# A minibinder against an IclR-type helix-turn-helix protein

We start with an 81-residue minibinder that rests its first helix, its third helix and a loop against the target, an HTH iclR-type domain-containing protein from Pasteurellaceae. Every structure and binding effect here is a computer prediction.

Target: MSREKLNTTQRALRILKALKGRSLTGLTNKELCEAIGETPVNVTRAIAFLEAEGFVQRLNTGAYGLSYQILQIAVSHETEMQKASERLAQVRARVQAGAF

Starting design: SSLEEDFQRLHALLQRFQENEGDPAAQERIKQAVIRQVKRILVNHPGFTLSPFDRKILEKLVGATPEEIERAVEEAERERQ

This is the structural model for those sequences.
């Protein structure tokens, strides 16, 4: 019986991974069941855990998405990576032009 | 505006689209508002990108065409520069 029996924490982590790239609309309970191969009862329990911990929220459309707090952290991180890439590109352009 | 405010506006527009089932003229106007709000999110929050799934769900939920979505993405990129 290798890994067929998951606990709620493991299912919660799989739900978070399934929300990757679905930030705009999230996923419904049914879509999450399909995405992680779990029953509605198991998904509902894992969602409740994620909601209590502030990782996931129910949207007014009925779907579940990343909480705005978590989404903001991810968006801010990517913004800083983009800024760092732009700064590096500017340095390279000045070196290429002989500005040093 | 904040990420939360911008996403709450988007979700409200999606809900309004559903509420106007059976009114194609209203749905077309709301679809255009959804596309504008997605563009606003892309402009205001440069760390957010539309995944392939996000694009597909906009096509499914409000009937946005791939061309309309790509135009909004291109316009947002220009506005961020």
């Amino acid at each position: 019986m290798s890994r067929e029996k998951l606990n709620t924490t493991q299912r919660a982590l799989r739900i978070l991974k399934a929300l990757k790239g679905r930030s705009l609309t999230g996923l419904t309970n049914k879509e999450l069941c399909e995405a992680i191969g779990e029953t509605p009862v198991n998904v509902t329990r894992a969602i409740a855990f994620l909601e209590a911990e502030g990782f996931v929220q129910r949207l007014n459309t009925g779907a579940y998405g990343l909480s705005y707090q978590i989404l903001q952290i991810a968006v801010s991180h990517e913004t800083e990576m983009q800024k760092a890439s732009e700064r590096l590109a500017q340095v390279r352009a000045r070196v290429q032009a002989g500005a040093f | 505006s904040s990420l939360e405010e911008d996403f709450q506006r988007l979700h409200a527009l999606l809900q309004r689209f559903q509420e106007n089932e059976g009114d194609p003229a209203a749905q077309e106007r709301i679809k255009q508002a959804v596309i504008r709000q997605v563009k606003r999110i892309l402009v205001n929050h440069p760390g957010f990108t539309l995944s392939p799934f996000d694009r597909k769900i906009l096509e499914k939920l409000v009937g946005a065409t791939p061309e309309e979505i790509e135009r909004a993405v291109e316009e947002a990129e220009r506005e961020r520069q």

Let's get our bearings at target L24. Binder F7, L10, F48, L50 and L58 surround it, while H11 and D54 hydrogen-bond to its backbone. Helix 1 also lies against target Y68, L71 and V75, and the binder's loop reaches target T79 and Q82. We compare each candidate with the reference, the best design so far.

## 1. S51H and D54H

Together, S51H and D54H are predicted to be severely damaging. In the reference, S51 and D54 hydrogen-bond to the backbone of target G21 and L24, respectively. The candidate has no reliable placement, perhaps because histidine rings fit poorly so close to that backbone.

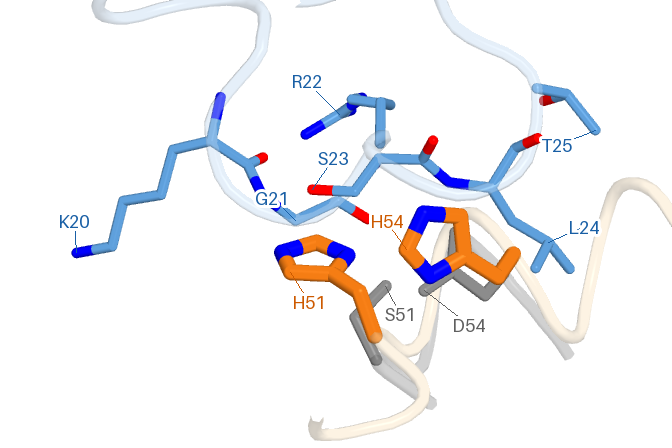
D54H and S51H overlaid on the reference pose near target G21 and L24, with old side chains gray, new ones orange and target residues blue. In every panel, a dashed line is a polar contact in that particular model; the text goes by what most predictions agree on, which may be fewer bonds.

## 2. L3F, F48D and D54E

We expect L3F, F48D and D54E to be highly damaging. Binder L3 normally meets target L71, Q72 and V75, and F48 meets target L24. The pose becomes uncertain: charge beside a leucine, a bulkier residue 3 or a longer acid at 54 could each contribute.

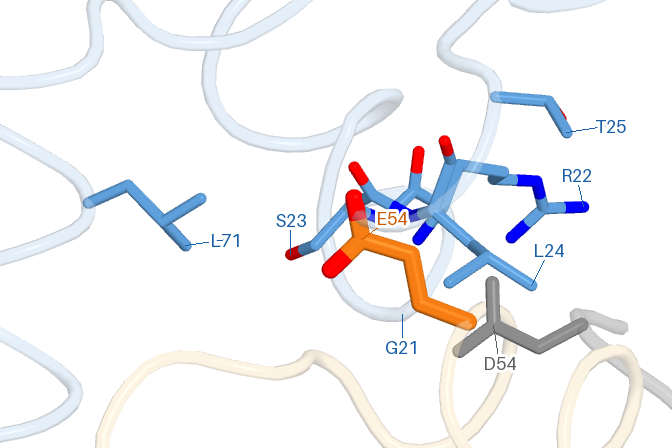
D54E overlaid on the reference pose beside target S23, L24 and T25.

## 3. H11Q, G47S and S51A

Combining H11Q, G47S and S51A is predicted to be very damaging. Binder H11 links target L24 and Y68, and G47 bonds through its backbone to target T79. No clear pose emerges, though we know alanine lacks the hydroxyl that S51 can offer target G21.

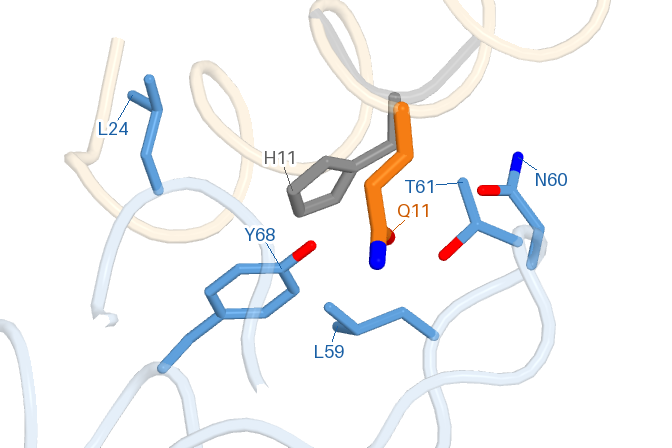
H11Q overlaid on the reference pose among target L24, L59 and Y68.

## 4. H11Q and D54Q

The prediction for H11Q with D54Q is strongly damaging. Both edits replace hydrogen-bond partners of the target's L24 backbone. Glutamine is polar too, but its geometry may not suit, and the binder's position is left unresolved.

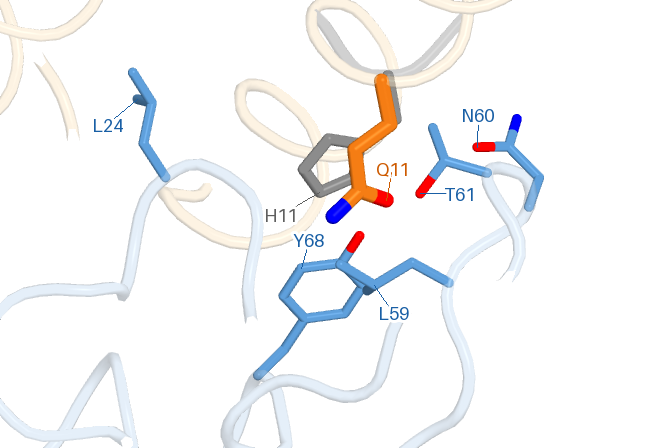
H11Q overlaid on the reference pose near target L24, N60 and Y68.

## 5. P46H and D54L

P46H and D54L are predicted to be damaging, with no dependable pose. Binder P46 bonds to target Q82 through its backbone, as histidine could in principle. A leucine side chain, however, cannot replace aspartate's hydrogen bond to target L24.

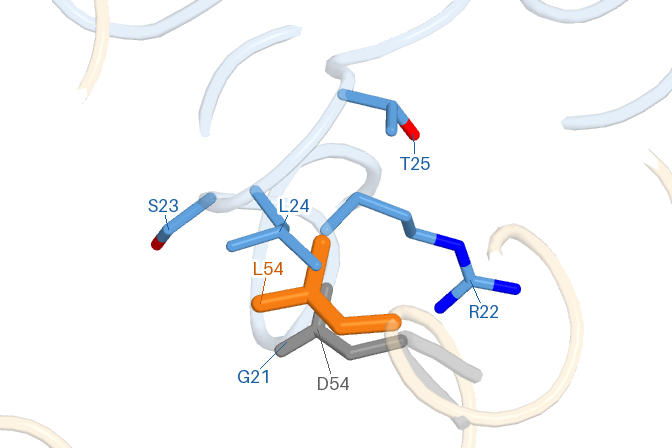
D54L overlaid on the reference pose along target G21 through T25.

## 6. L3V, H11Y and F53Y

As a set, L3V, H11Y and F53Y are modelled as damaging. Valine shortens the side chain facing target L71, while the tyrosines enlarge those facing target L59 and R22. The fit may suffer, but the new contacts are too uncertain to read.

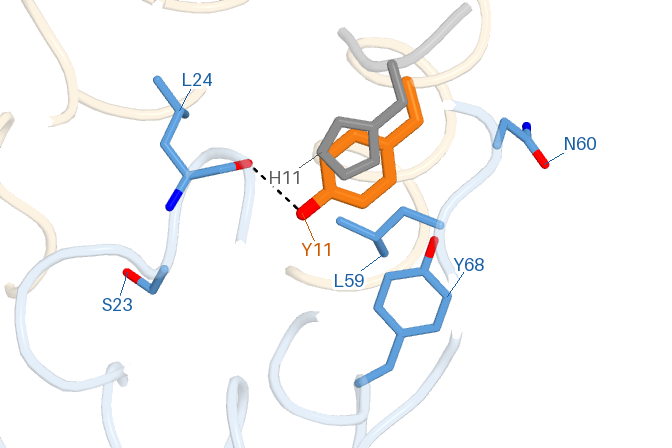
H11Y with target L24, L59 and Y68.

## 7. L3F, Q8A and F48E

L3F, Q8A and F48E are expected to be seriously damaging, and yield no convincing pose. Plausible costs are crowding near target L71, less contact with target Y68, and an acid replacing the ring against target L24.

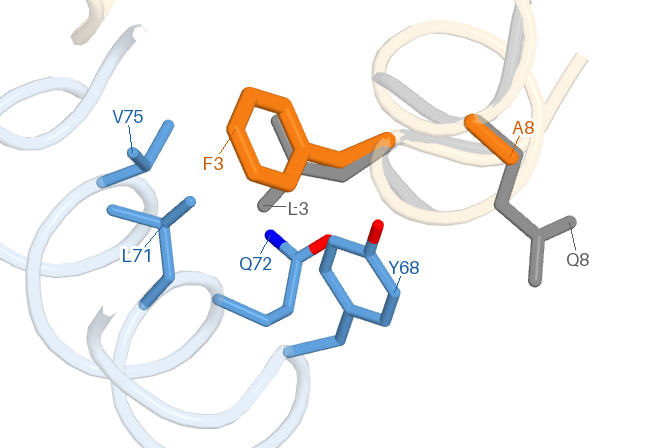
L3F and Q8A overlaid on the reference pose by target Y68, L71 and V75.

## 8. A12E and L50E

Pairing A12E with L50E is predicted to be damaging. Binder A12 only grazes target N60, whereas L50 helps enclose target L24. We get no trustworthy placement, possibly because burying glutamate there is costly.

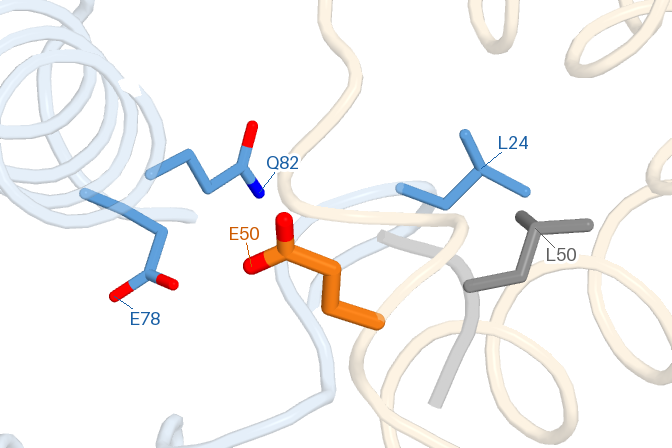
L50E overlaid on the reference pose near target L24, E78 and Q82.

## 9. H11R, L14F and Q15M

H11R, L14F and Q15M look heavily damaging in the prediction, which settles on no pose. Methionine cannot reproduce Q15's hydrogen bond to target N60, and the larger residues at 11 and 14 may crowd target L59 and T61.

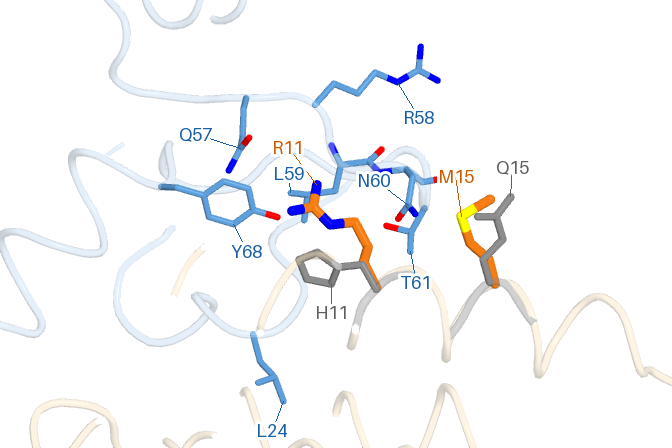
H11R and Q15M overlaid on the reference pose beside target L59, N60 and Y68.

## 10. A12N and T49K

A12N with T49K is predicted to be advantageous. Where alanine brushed target N60, asparagine makes a hydrogen bond. Binder T49 had no steady partner, but lysine reaches the oppositely charged target E78. Either could help, and both enter the reference.

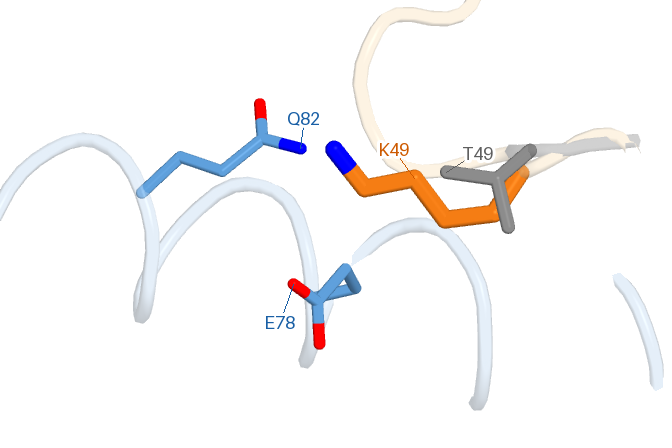
T49K with target E78 and Q82.

## 11. F7L, Q15D and G47S

We expect F7L, Q15D and G47S to be severely damaging. Binder F7 spans target L24, Y68 and L71, a surface leucine may underfill. Q15 now only skims target N60 and T61 in the reference, while serine could strain the loop at target T79. Without a reliable pose, these remain guesses.

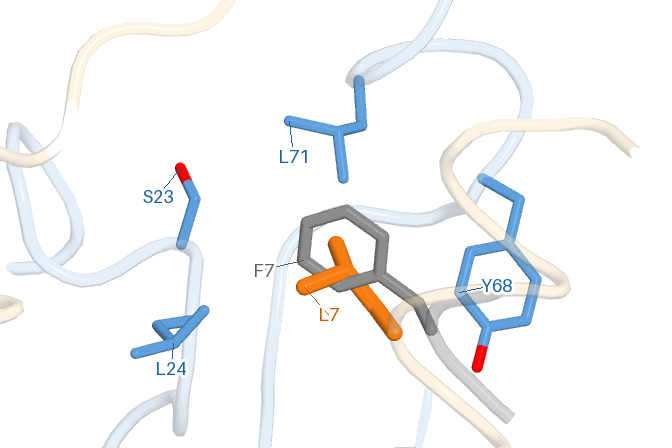
F7L overlaid on the reference pose among target L24, Y68 and L71.

## 12. L10F and I57A

L10F and I57A are predicted to be strongly advantageous. Phenylalanine keeps the contact with target L24 and extends to T25, which the trimmed residue 57 still touches. Binder L14 also settles against target T61. Perhaps shrinking one side chain makes room for enlarging another. We carry both edits forward.

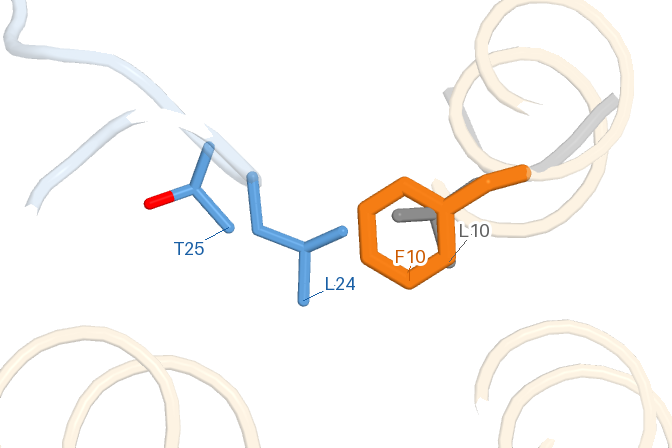
L10F with target L24 and T25.

## 13. F7Y, F10W and L14Y

The computed effect of F7Y, F10W and L14Y is highly damaging. The reference residues already lie against target L24, T25 and T61. Larger, more polar replacements may overfill that space, and no clear arrangement emerges.

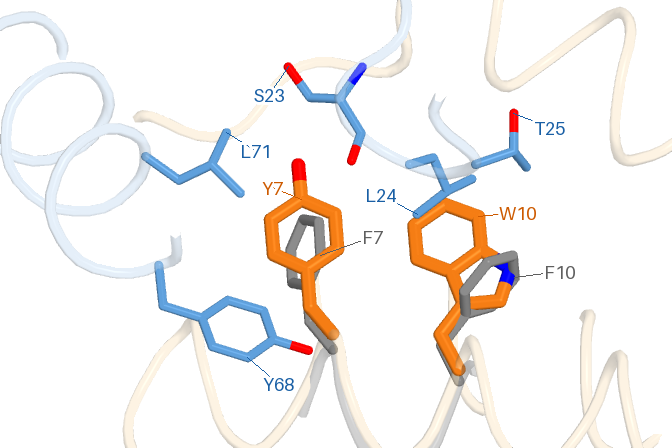
F7Y and F10W overlaid on the reference pose near target L24, T25 and Y68.

## 14. L3G and L14S

L3G plus L14S is predicted to be very damaging, leaving the pose in doubt. The edits remove leucines that cover target L71, V75 and T61, and glycine may also loosen helix 1.

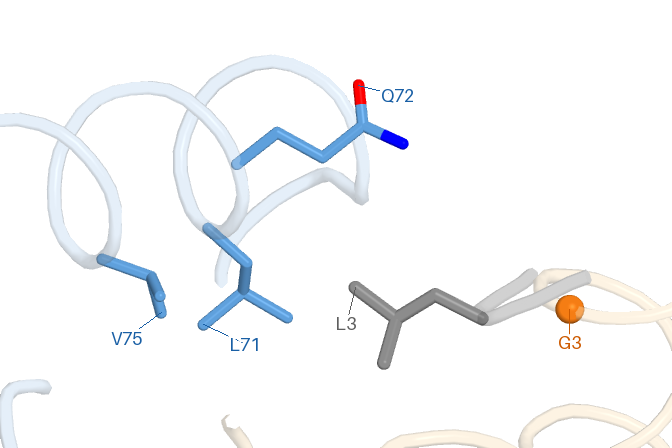
L3G with target L71, Q72 and V75.

## 15. F10P and N12D

F10P and N12D are modelled as severely damaging. Aspartate keeps the hydrogen bond to target N60, and proline still meets target L24 but loses T25. Proline probably disturbs the helix too, and new packing against target Y68 and R22 does not compensate.

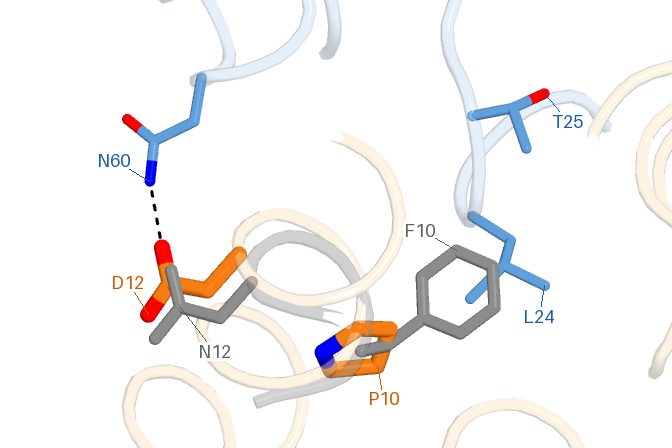
F10P and N12D with target L24, T25 and N60.

## 16. H11N, N12T and F53G

H11N, N12T and F53G are predicted to be advantageous. Asparagine stays against target L59 but gives up the bond to target L24, threonine keeps the bond to target N60, and glycine largely releases target R22.

Meanwhile, binder D54 gains contact with target R22 and hydrogen bonds to the backbone of target S23 and T25. That closer seating may outweigh binder F48 and L58 leaving target L24. All three edits join the reference.

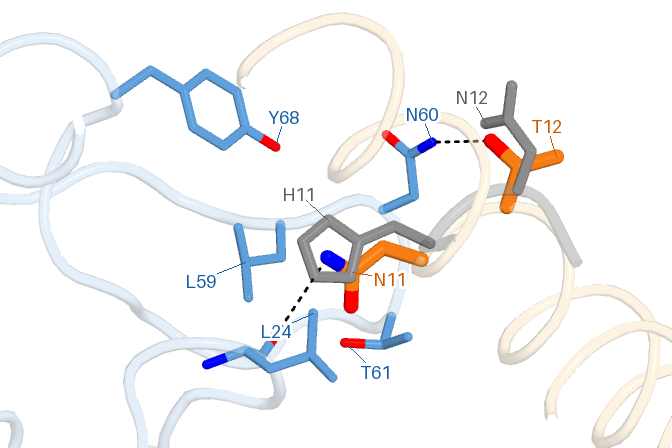
H11N and N12T with target L24, L59 and N60.

## 17. E4F, P46T and G47K

E4F, P46T and G47K are expected to be strongly damaging, with no credible placement. Binder E4 ordinarily rests on target Y68. Replacing both proline and glycine may reshape the loop whose backbone bonds to target Q82 and T79.

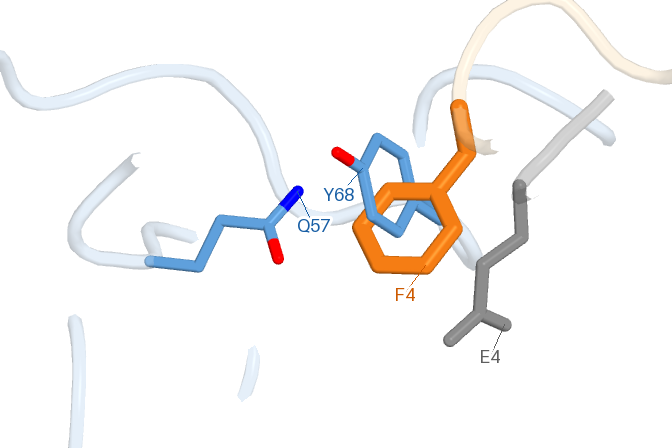
E4F overlaid on the reference pose near target Q57 and Y68.

## 18. N11Q, G47S and G53Y

N11Q, G47S and G53Y are predicted to be highly damaging. Locally, they look reasonable: glutamine bonds to the target's L24 backbone, serine bonds to target T79, and tyrosine covers target G21 and R22. Yet binder T12, P46 and K49 lose their interactions with target N60, Q82 and E78, suggesting an unfavorable shift across the interface.

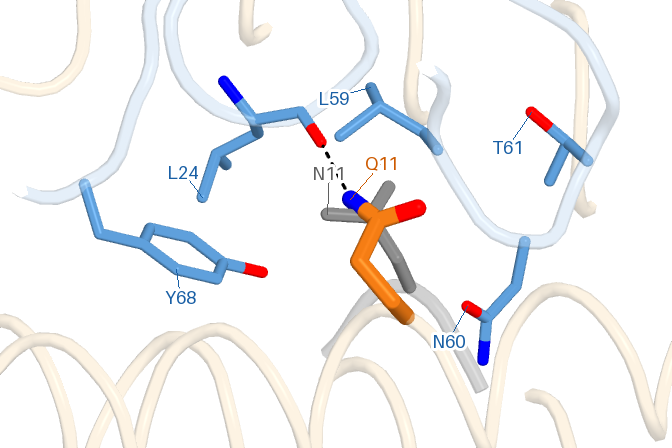
N11Q with target L24, L59 and N60.

## What this target wants

The best design is candidate 16: SSLEEDFQRFNTLLQRFQENEGDPAAQERIKQAVIRQVKRILVNHPGFKLSPGDRKALEKLVGATPEEIERAVEEAERERQ

It carries L10F, H11N, A12T, T49K, F53G and I57A, together predicted to be strongly advantageous over the start.

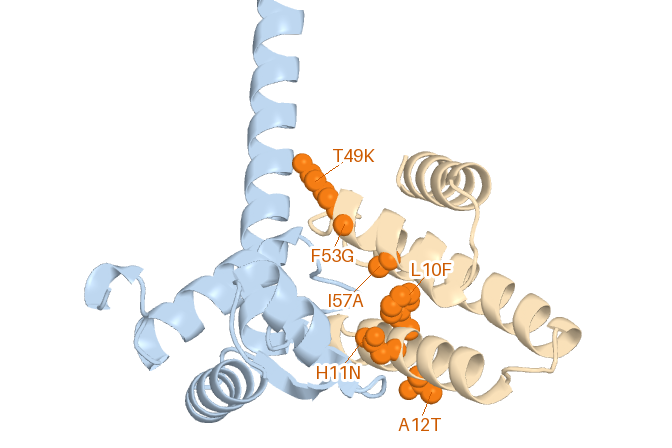
The final complex, with the target pale blue, the binder pale orange and side chains that differ from the start as orange spheres.

Because the edits came in groups, our lessons about single positions are inferences. The predictions favor hydrophobic packing from helix 1: phenylalanines at binder positions 7 and 10 around target L24, leucine at 3 against target L71 and V75, and leucine at 14 against target T61.

They also favor short polar side chains, binder S51 and D54, along the target backbone from G21 to T25, with small neighbors at binder positions 53 and 57. Nearby, binder N11 suits target L59, threonine or asparagine at 12 bonds to target N60, and lysine at 49 forms a salt bridge with target E78. Binder P46 and G47 supply backbone bonds to target Q82 and T79.

Finally, the predictions argue against replacing binder D54 or G47, putting acids at 48 or 50, overfilling the space around target L24, or introducing proline or glycine into helix 1.